# Tuning a minibinder against a Rieske domain

The target is a Rieske 2Fe-2S domain-containing protein from Gemmatimonadota.

Target sequence: MSDFHDVAAIADVAEGEMLAVALANGASVCVFNHRGVIGAVGNLCTHAEFLISDGVLHGDGTLECLWHGARFDCRTGAVRRHPAELPLPVYEVRTQAGRVLVGPRHTSPAPSGP

Starting binder: SKEFKRSVELFLLFYSLKRKARLKGKPGVSEKTISKEAIRLFSRKKPGVSESELEKMLKEILPVYDEITKKYSDEEMHELLLILVQ

Nothing here is measured: the structures are predicted, and each outcome rests on the prediction model's score for the interface.

## Helix 4 and the target's arginines

Round 1 tries L41V + H78Q, in binder helices 2 and 4. Computed binding falls far below that of the starting design, which remains the reference, the best design so far. V41 still touches target F50. Q78 hydrogen-bonds to target E64, R71 and R81, but gives up the histidine's fit against G69 and R81 and its bond to the H82 backbone. Polar contacts may be a poor exchange for a seated ring, though neither substitution is tested alone.

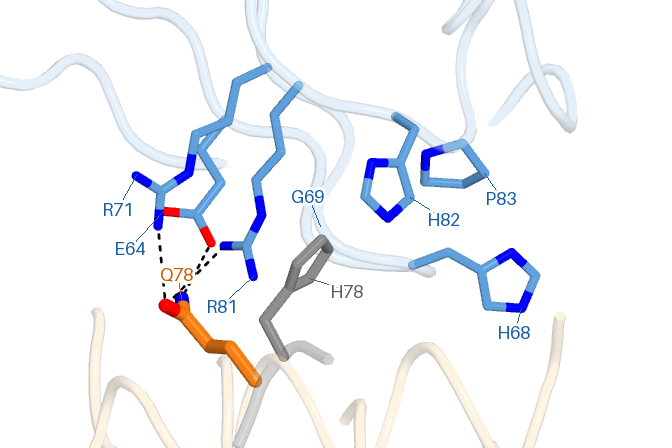
H78Q near target E64, G69, R71 and R81, with the old side chain gray, the new one orange and target residues blue. These views use one predicted model apiece and draw its polar contacts as dashes; the description keeps to bonds found in a majority of the models.

Round 2 makes E75D + L81Q, both in helix 4, and is superior by the score. Neither old residue has a steady partner. Now D75 grazes target R81 and Q81 rests against target H68. Binder S16 gains a bond to the target's L66 backbone and binder V85 reaches P83, while binder E9 loses its bond to H68. The credit cannot be divided, and both substitutions enter the reference.

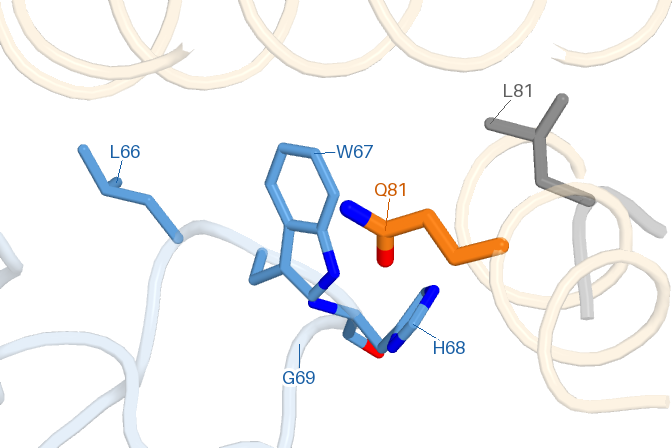
L81Q beside target L66, W67, H68 and G69.

## Basic side chains on helices 1 and 2

In round 3, R19K + K45Q, in helices 1 and 2, sends computed binding down. K19 keeps the salt bridge to target E64, but lies near the positive charge of target R81 as well as R71. Q45 stays against target F50 and W67 while losing the lysine's contact and backbone hydrogen bond with A48.

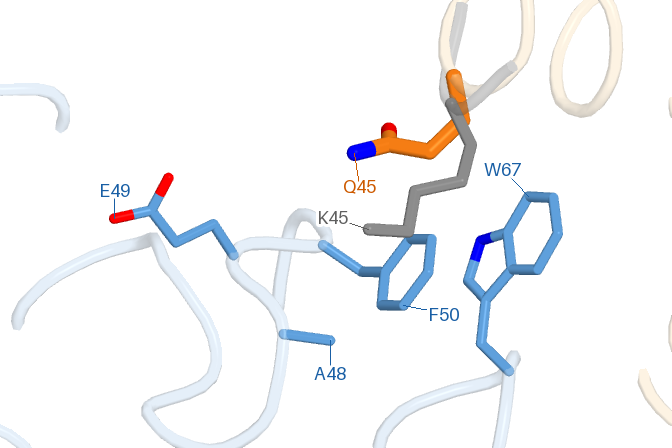
K45Q, made alongside R19K, with target A48, F50 and W67.

Round 4 takes K45Q alone, and it too is inferior by the score. The A48 bond again disappears, and as in round 3, binder E9 leaves target W67 and binder L41 leaves F50. On this reference, K45Q is enough to cause a drop without R19K.

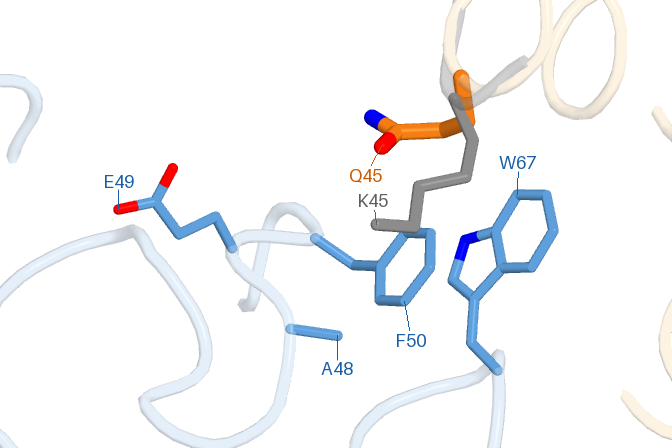
K45Q alone, with target A48, E49, F50 and W67.

Round 5 places K20G in helix 1, and computed binding drops sharply. The lysine lies along target G55 and V56 and hydrogen-bonds to the D54 backbone, whereas glycine only brushes V56. The missing side chain probably explains much of this, and glycine's flexibility may also weaken the helix.

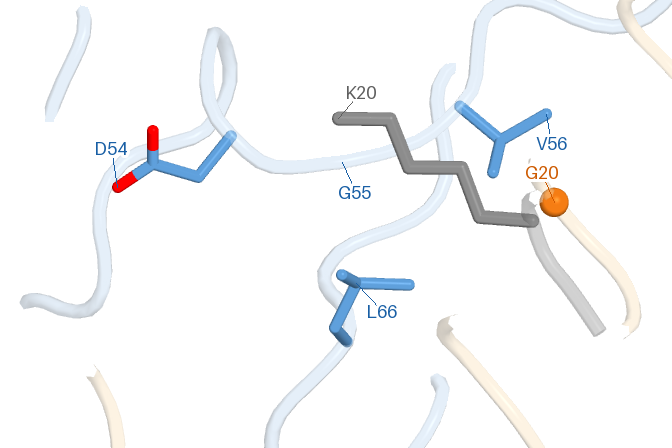
K20G opposite target D54, G55, V56 and L66.

Round 6 combines L13D + R44K, in helices 1 and 2, and proves far inferior by the score. Binder L13 leans on target W67, while R44 lies against target L51 and forms a salt bridge with D54. Neither replacement holds a steady contact, and binder S16 parts from target L66. Aspartate is likely a poor neighbor for the tryptophan, and lysine's positive charge does not preserve the arginine's bridge.

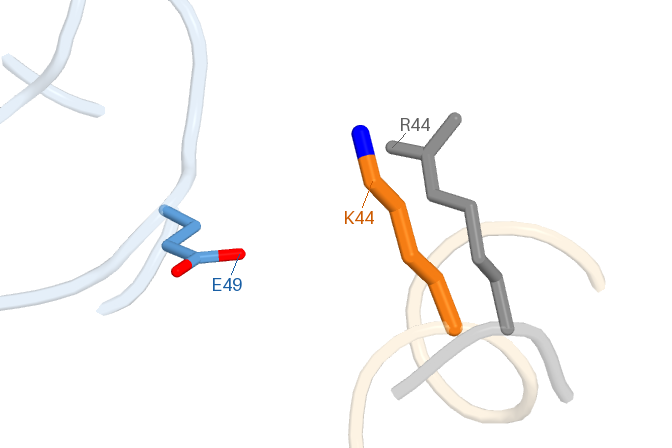
R44K near target E49, with the old binder laid onto the new pose.

## Around target L66, W67 and H68

With L13V + H78L in round 7, computed binding goes down steeply. The model cannot place this binder reliably, so there are no new contacts to interpret. In the reference, L13 meets target W67 and H78 bonds to the target backbone at H68 and H82. A leucine side chain cannot make those bonds, but the shorter valine may also contribute.

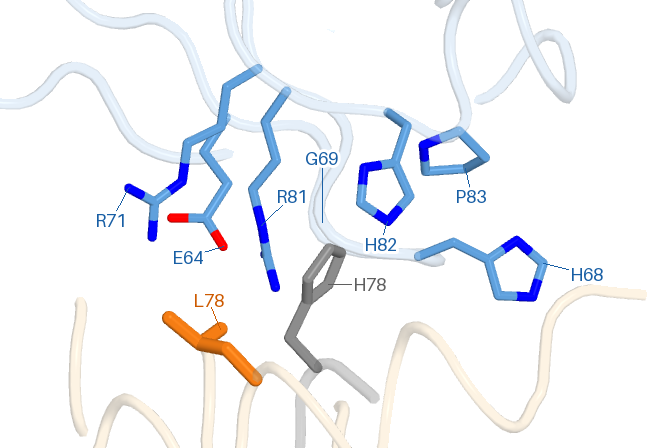
H78L among target H68, G69, R81 and H82.

Round 8 introduces E9Q + L23M in helix 1 and comes out about level by the score. Q9 keeps the glutamate's contact with target W67 and adds hydrogen bonds to its backbone and to H68. M23 touches target H58 as well as the leucine's partner, V56. Losses elsewhere, including binder L13's contact with W67, may offset these gains. Neither substitution is kept.

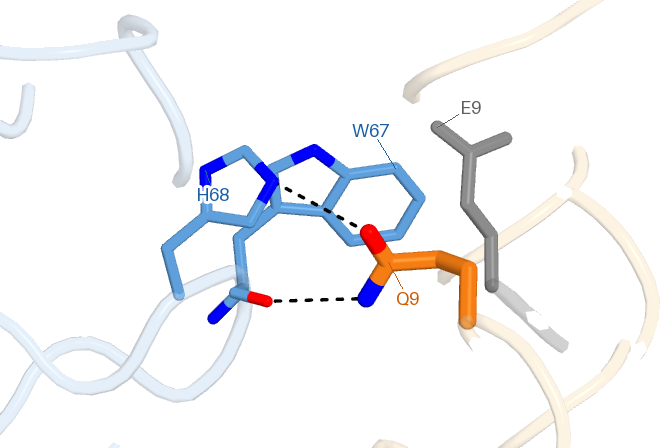
E9Q next to target W67 and H68.

Round 9, L17R + R44N in helices 1 and 2, is inferior by the score. Leucine gives target L66 a hydrophobic partner, whereas R17 hardly reaches it. N44, short and neutral, loses both target L51 and the D54 salt bridge. Either loss could account for the decline.

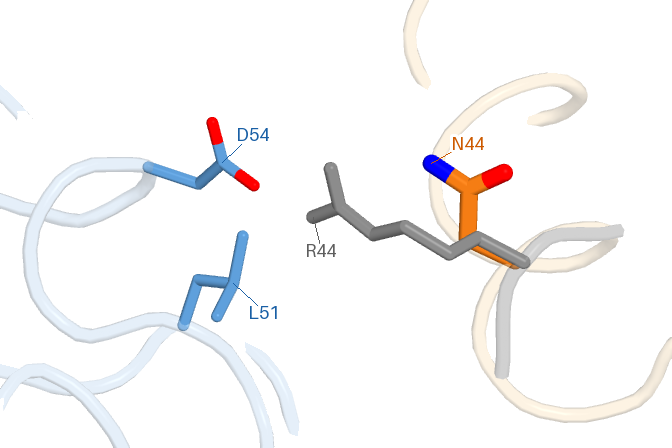
R44N with target L51 and D54.

Round 10 pairs L12Y + Q81T, in helices 1 and 4, and computed binding goes up. L12 has no steady partner in the reference, but Y12 spreads across target W67, H68 and G69. T81 gives up the glutamine's contact with H68. Binder E9 regains its bond to H68, and binder D75 forms a salt bridge with target R81. The tyrosine is a plausible contributor, though the pair does not isolate it. This design becomes the reference.

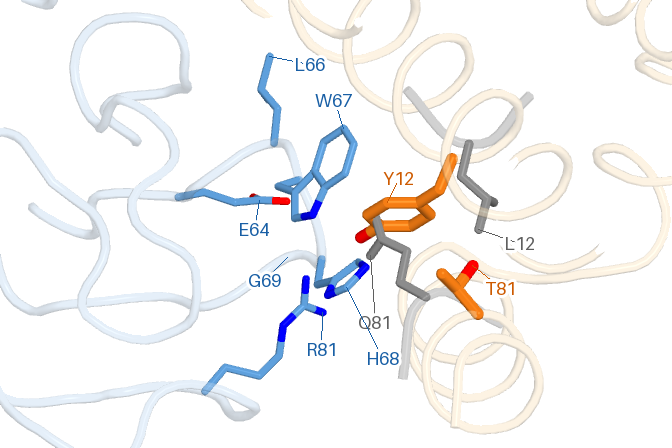
L12Y + Q81T around target W67, H68, G69 and R81.

Y12A follows in round 11 and is inferior by the score. Alanine retains none of the ring's contacts with target W67, H68 and G69. Nothing else shifts, which supports a direct contribution from the tyrosine side chain.

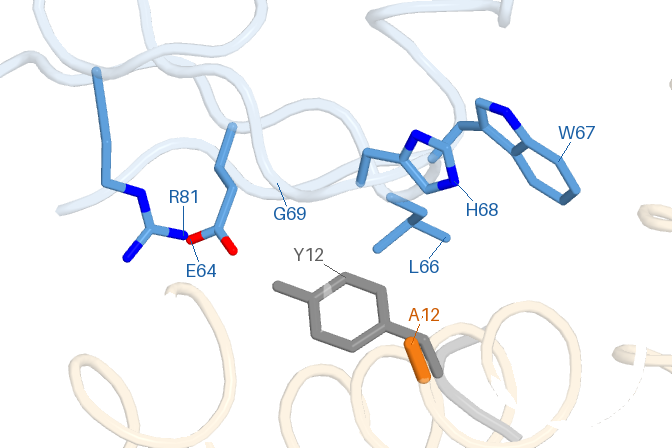
Y12A facing target W67, H68 and G69.

Round 12 tests Y12F + S16D in helix 1, and computed binding goes far down. Despite its ring, F12 makes no lasting contact, hinting that the tyrosine hydroxyl helps to seat the side chain. D16 touches target L66 as serine does, but brings a negative charge close to target E64. Repulsion there may add to the damage, as may the loss of binder D75's bridge to R81.

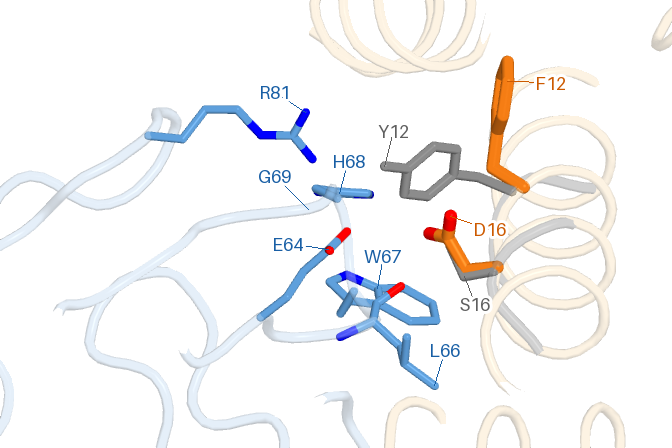
Y12F + S16D with target E64, L66, W67 and H68.

In round 13, Y12E is inferior by the score. Glutamate touches target H68 and hydrogen-bonds to its side chain and backbone, but leaves W67 and G69. The tyrosine's broad coverage appears to be worth more than these bonds.

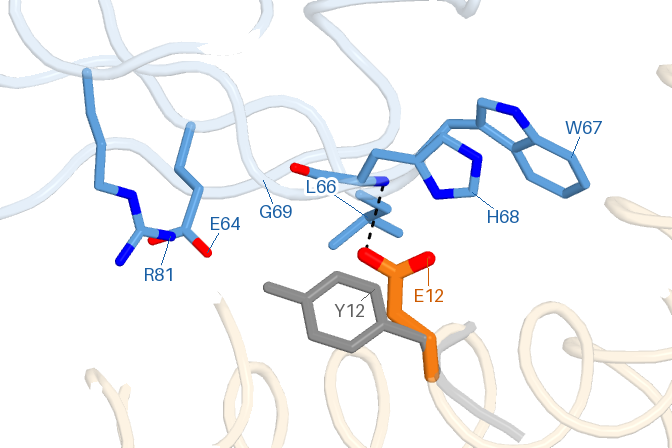
Y12E beside target W67, H68 and G69.

Round 14 makes F42L + H78N, in helices 2 and 4, bringing a large fall in computed binding. L42 still meets target W67. N78 keeps the bond to the target's H68 backbone and the contact with R81, but loses G69 and H82. New salt bridges from binder D74 to target R71 and R81, which come with a nearby like charge at E64, do not rescue the design. The histidine ring again seems important, although F42L could share the blame.

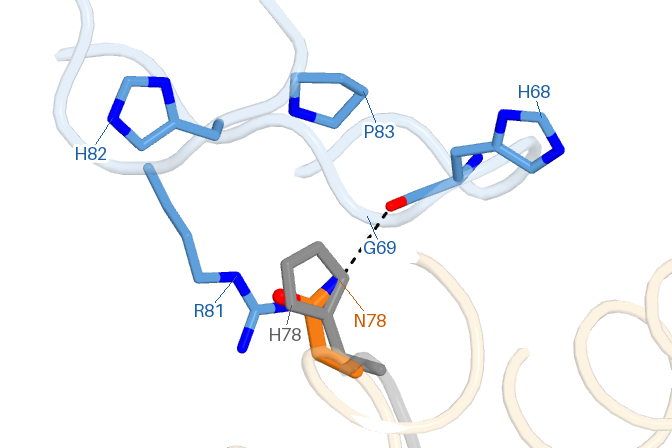
H78N among target H68, G69, R81 and H82.

Round 15 reverses a charge in helix 1 with E9K, leaving computed binding essentially unchanged. K9 stays against target W67 but loses the glutamate's contact and hydrogen bond with H68, suggesting that this bond matters little. The reference keeps E9.

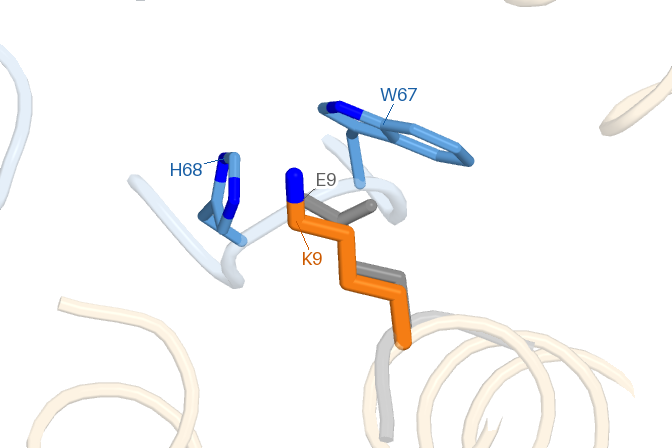
E9K next to target W67 and H68.

## Helix 2 and the target's A48 to F50 loop

Round 16 applies K45Q to the current reference, and the result is superior by the score. Glutamine no longer lies against target A48, but this time it preserves the lysine's bond to that backbone, along with the F50 and W67 contacts. Binder L13 also reaches F50, and K45Q is kept. Only L12Y + Q81T separates this design from that of round 4, so that pair may position the binder in a way that lets glutamine make the bond.

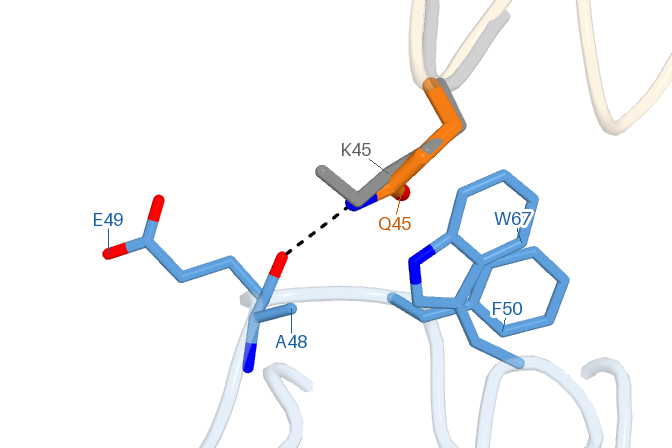
K45Q against target A48, E49, F50 and W67.

## The interface as a whole

The best design carries L12Y + K45Q + E75D + L81T. It is far superior to the start by the score, and its interface is predicted with confidence.

Final binder: SKEFKRSVELFYLFYSLKRKARLKGKPGVSEKTISKEAIRLFSRQKPGVSESELEKMLKEILPVYDEITKKYSDDEMHELTLILVQ

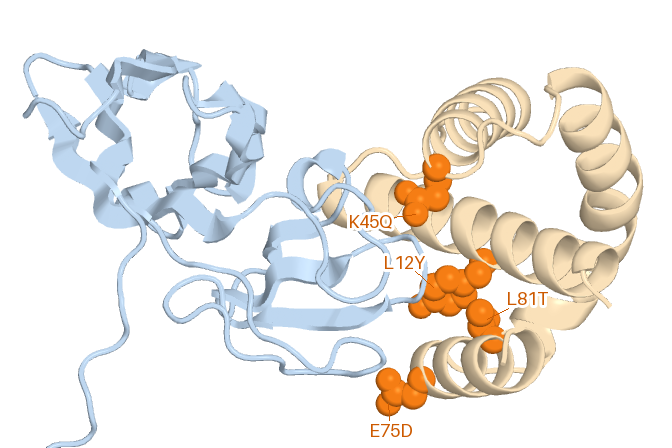
The final complex, with the target pale blue, the binder pale orange and the side chains that differ from the start as orange spheres.

The predictions favor a binder that surrounds the target loop from L66 to G69. Tyrosine is the preferred residue among those tried at binder position 12. Hydrophobic L13, L17, L41 and F42 cover target F50, L66 and W67. Histidine at binder position 78 combines ring contact with backbone hydrogen bonds, and every design replacing it fares far worse, though always with a second substitution.

Around this center, the predictions favor long basic side chains on the binder: K20 along target D54 to V56, and probably R44 opposite D54. Acidic binder residues D74 and D75 complement the target's arginines. Position 45 suits a polar side chain that reaches the target's A48 backbone, with lysine or glutamine preferred according to the rest of the design. Position 9 tolerates either charge.

The changes to avoid are glycine at 20 and alanine or glutamate at 12. Paired substitutions also argue against aspartate at 13 or 16, shorter side chains at 44, and trading the ring at 78 for extra polar contacts.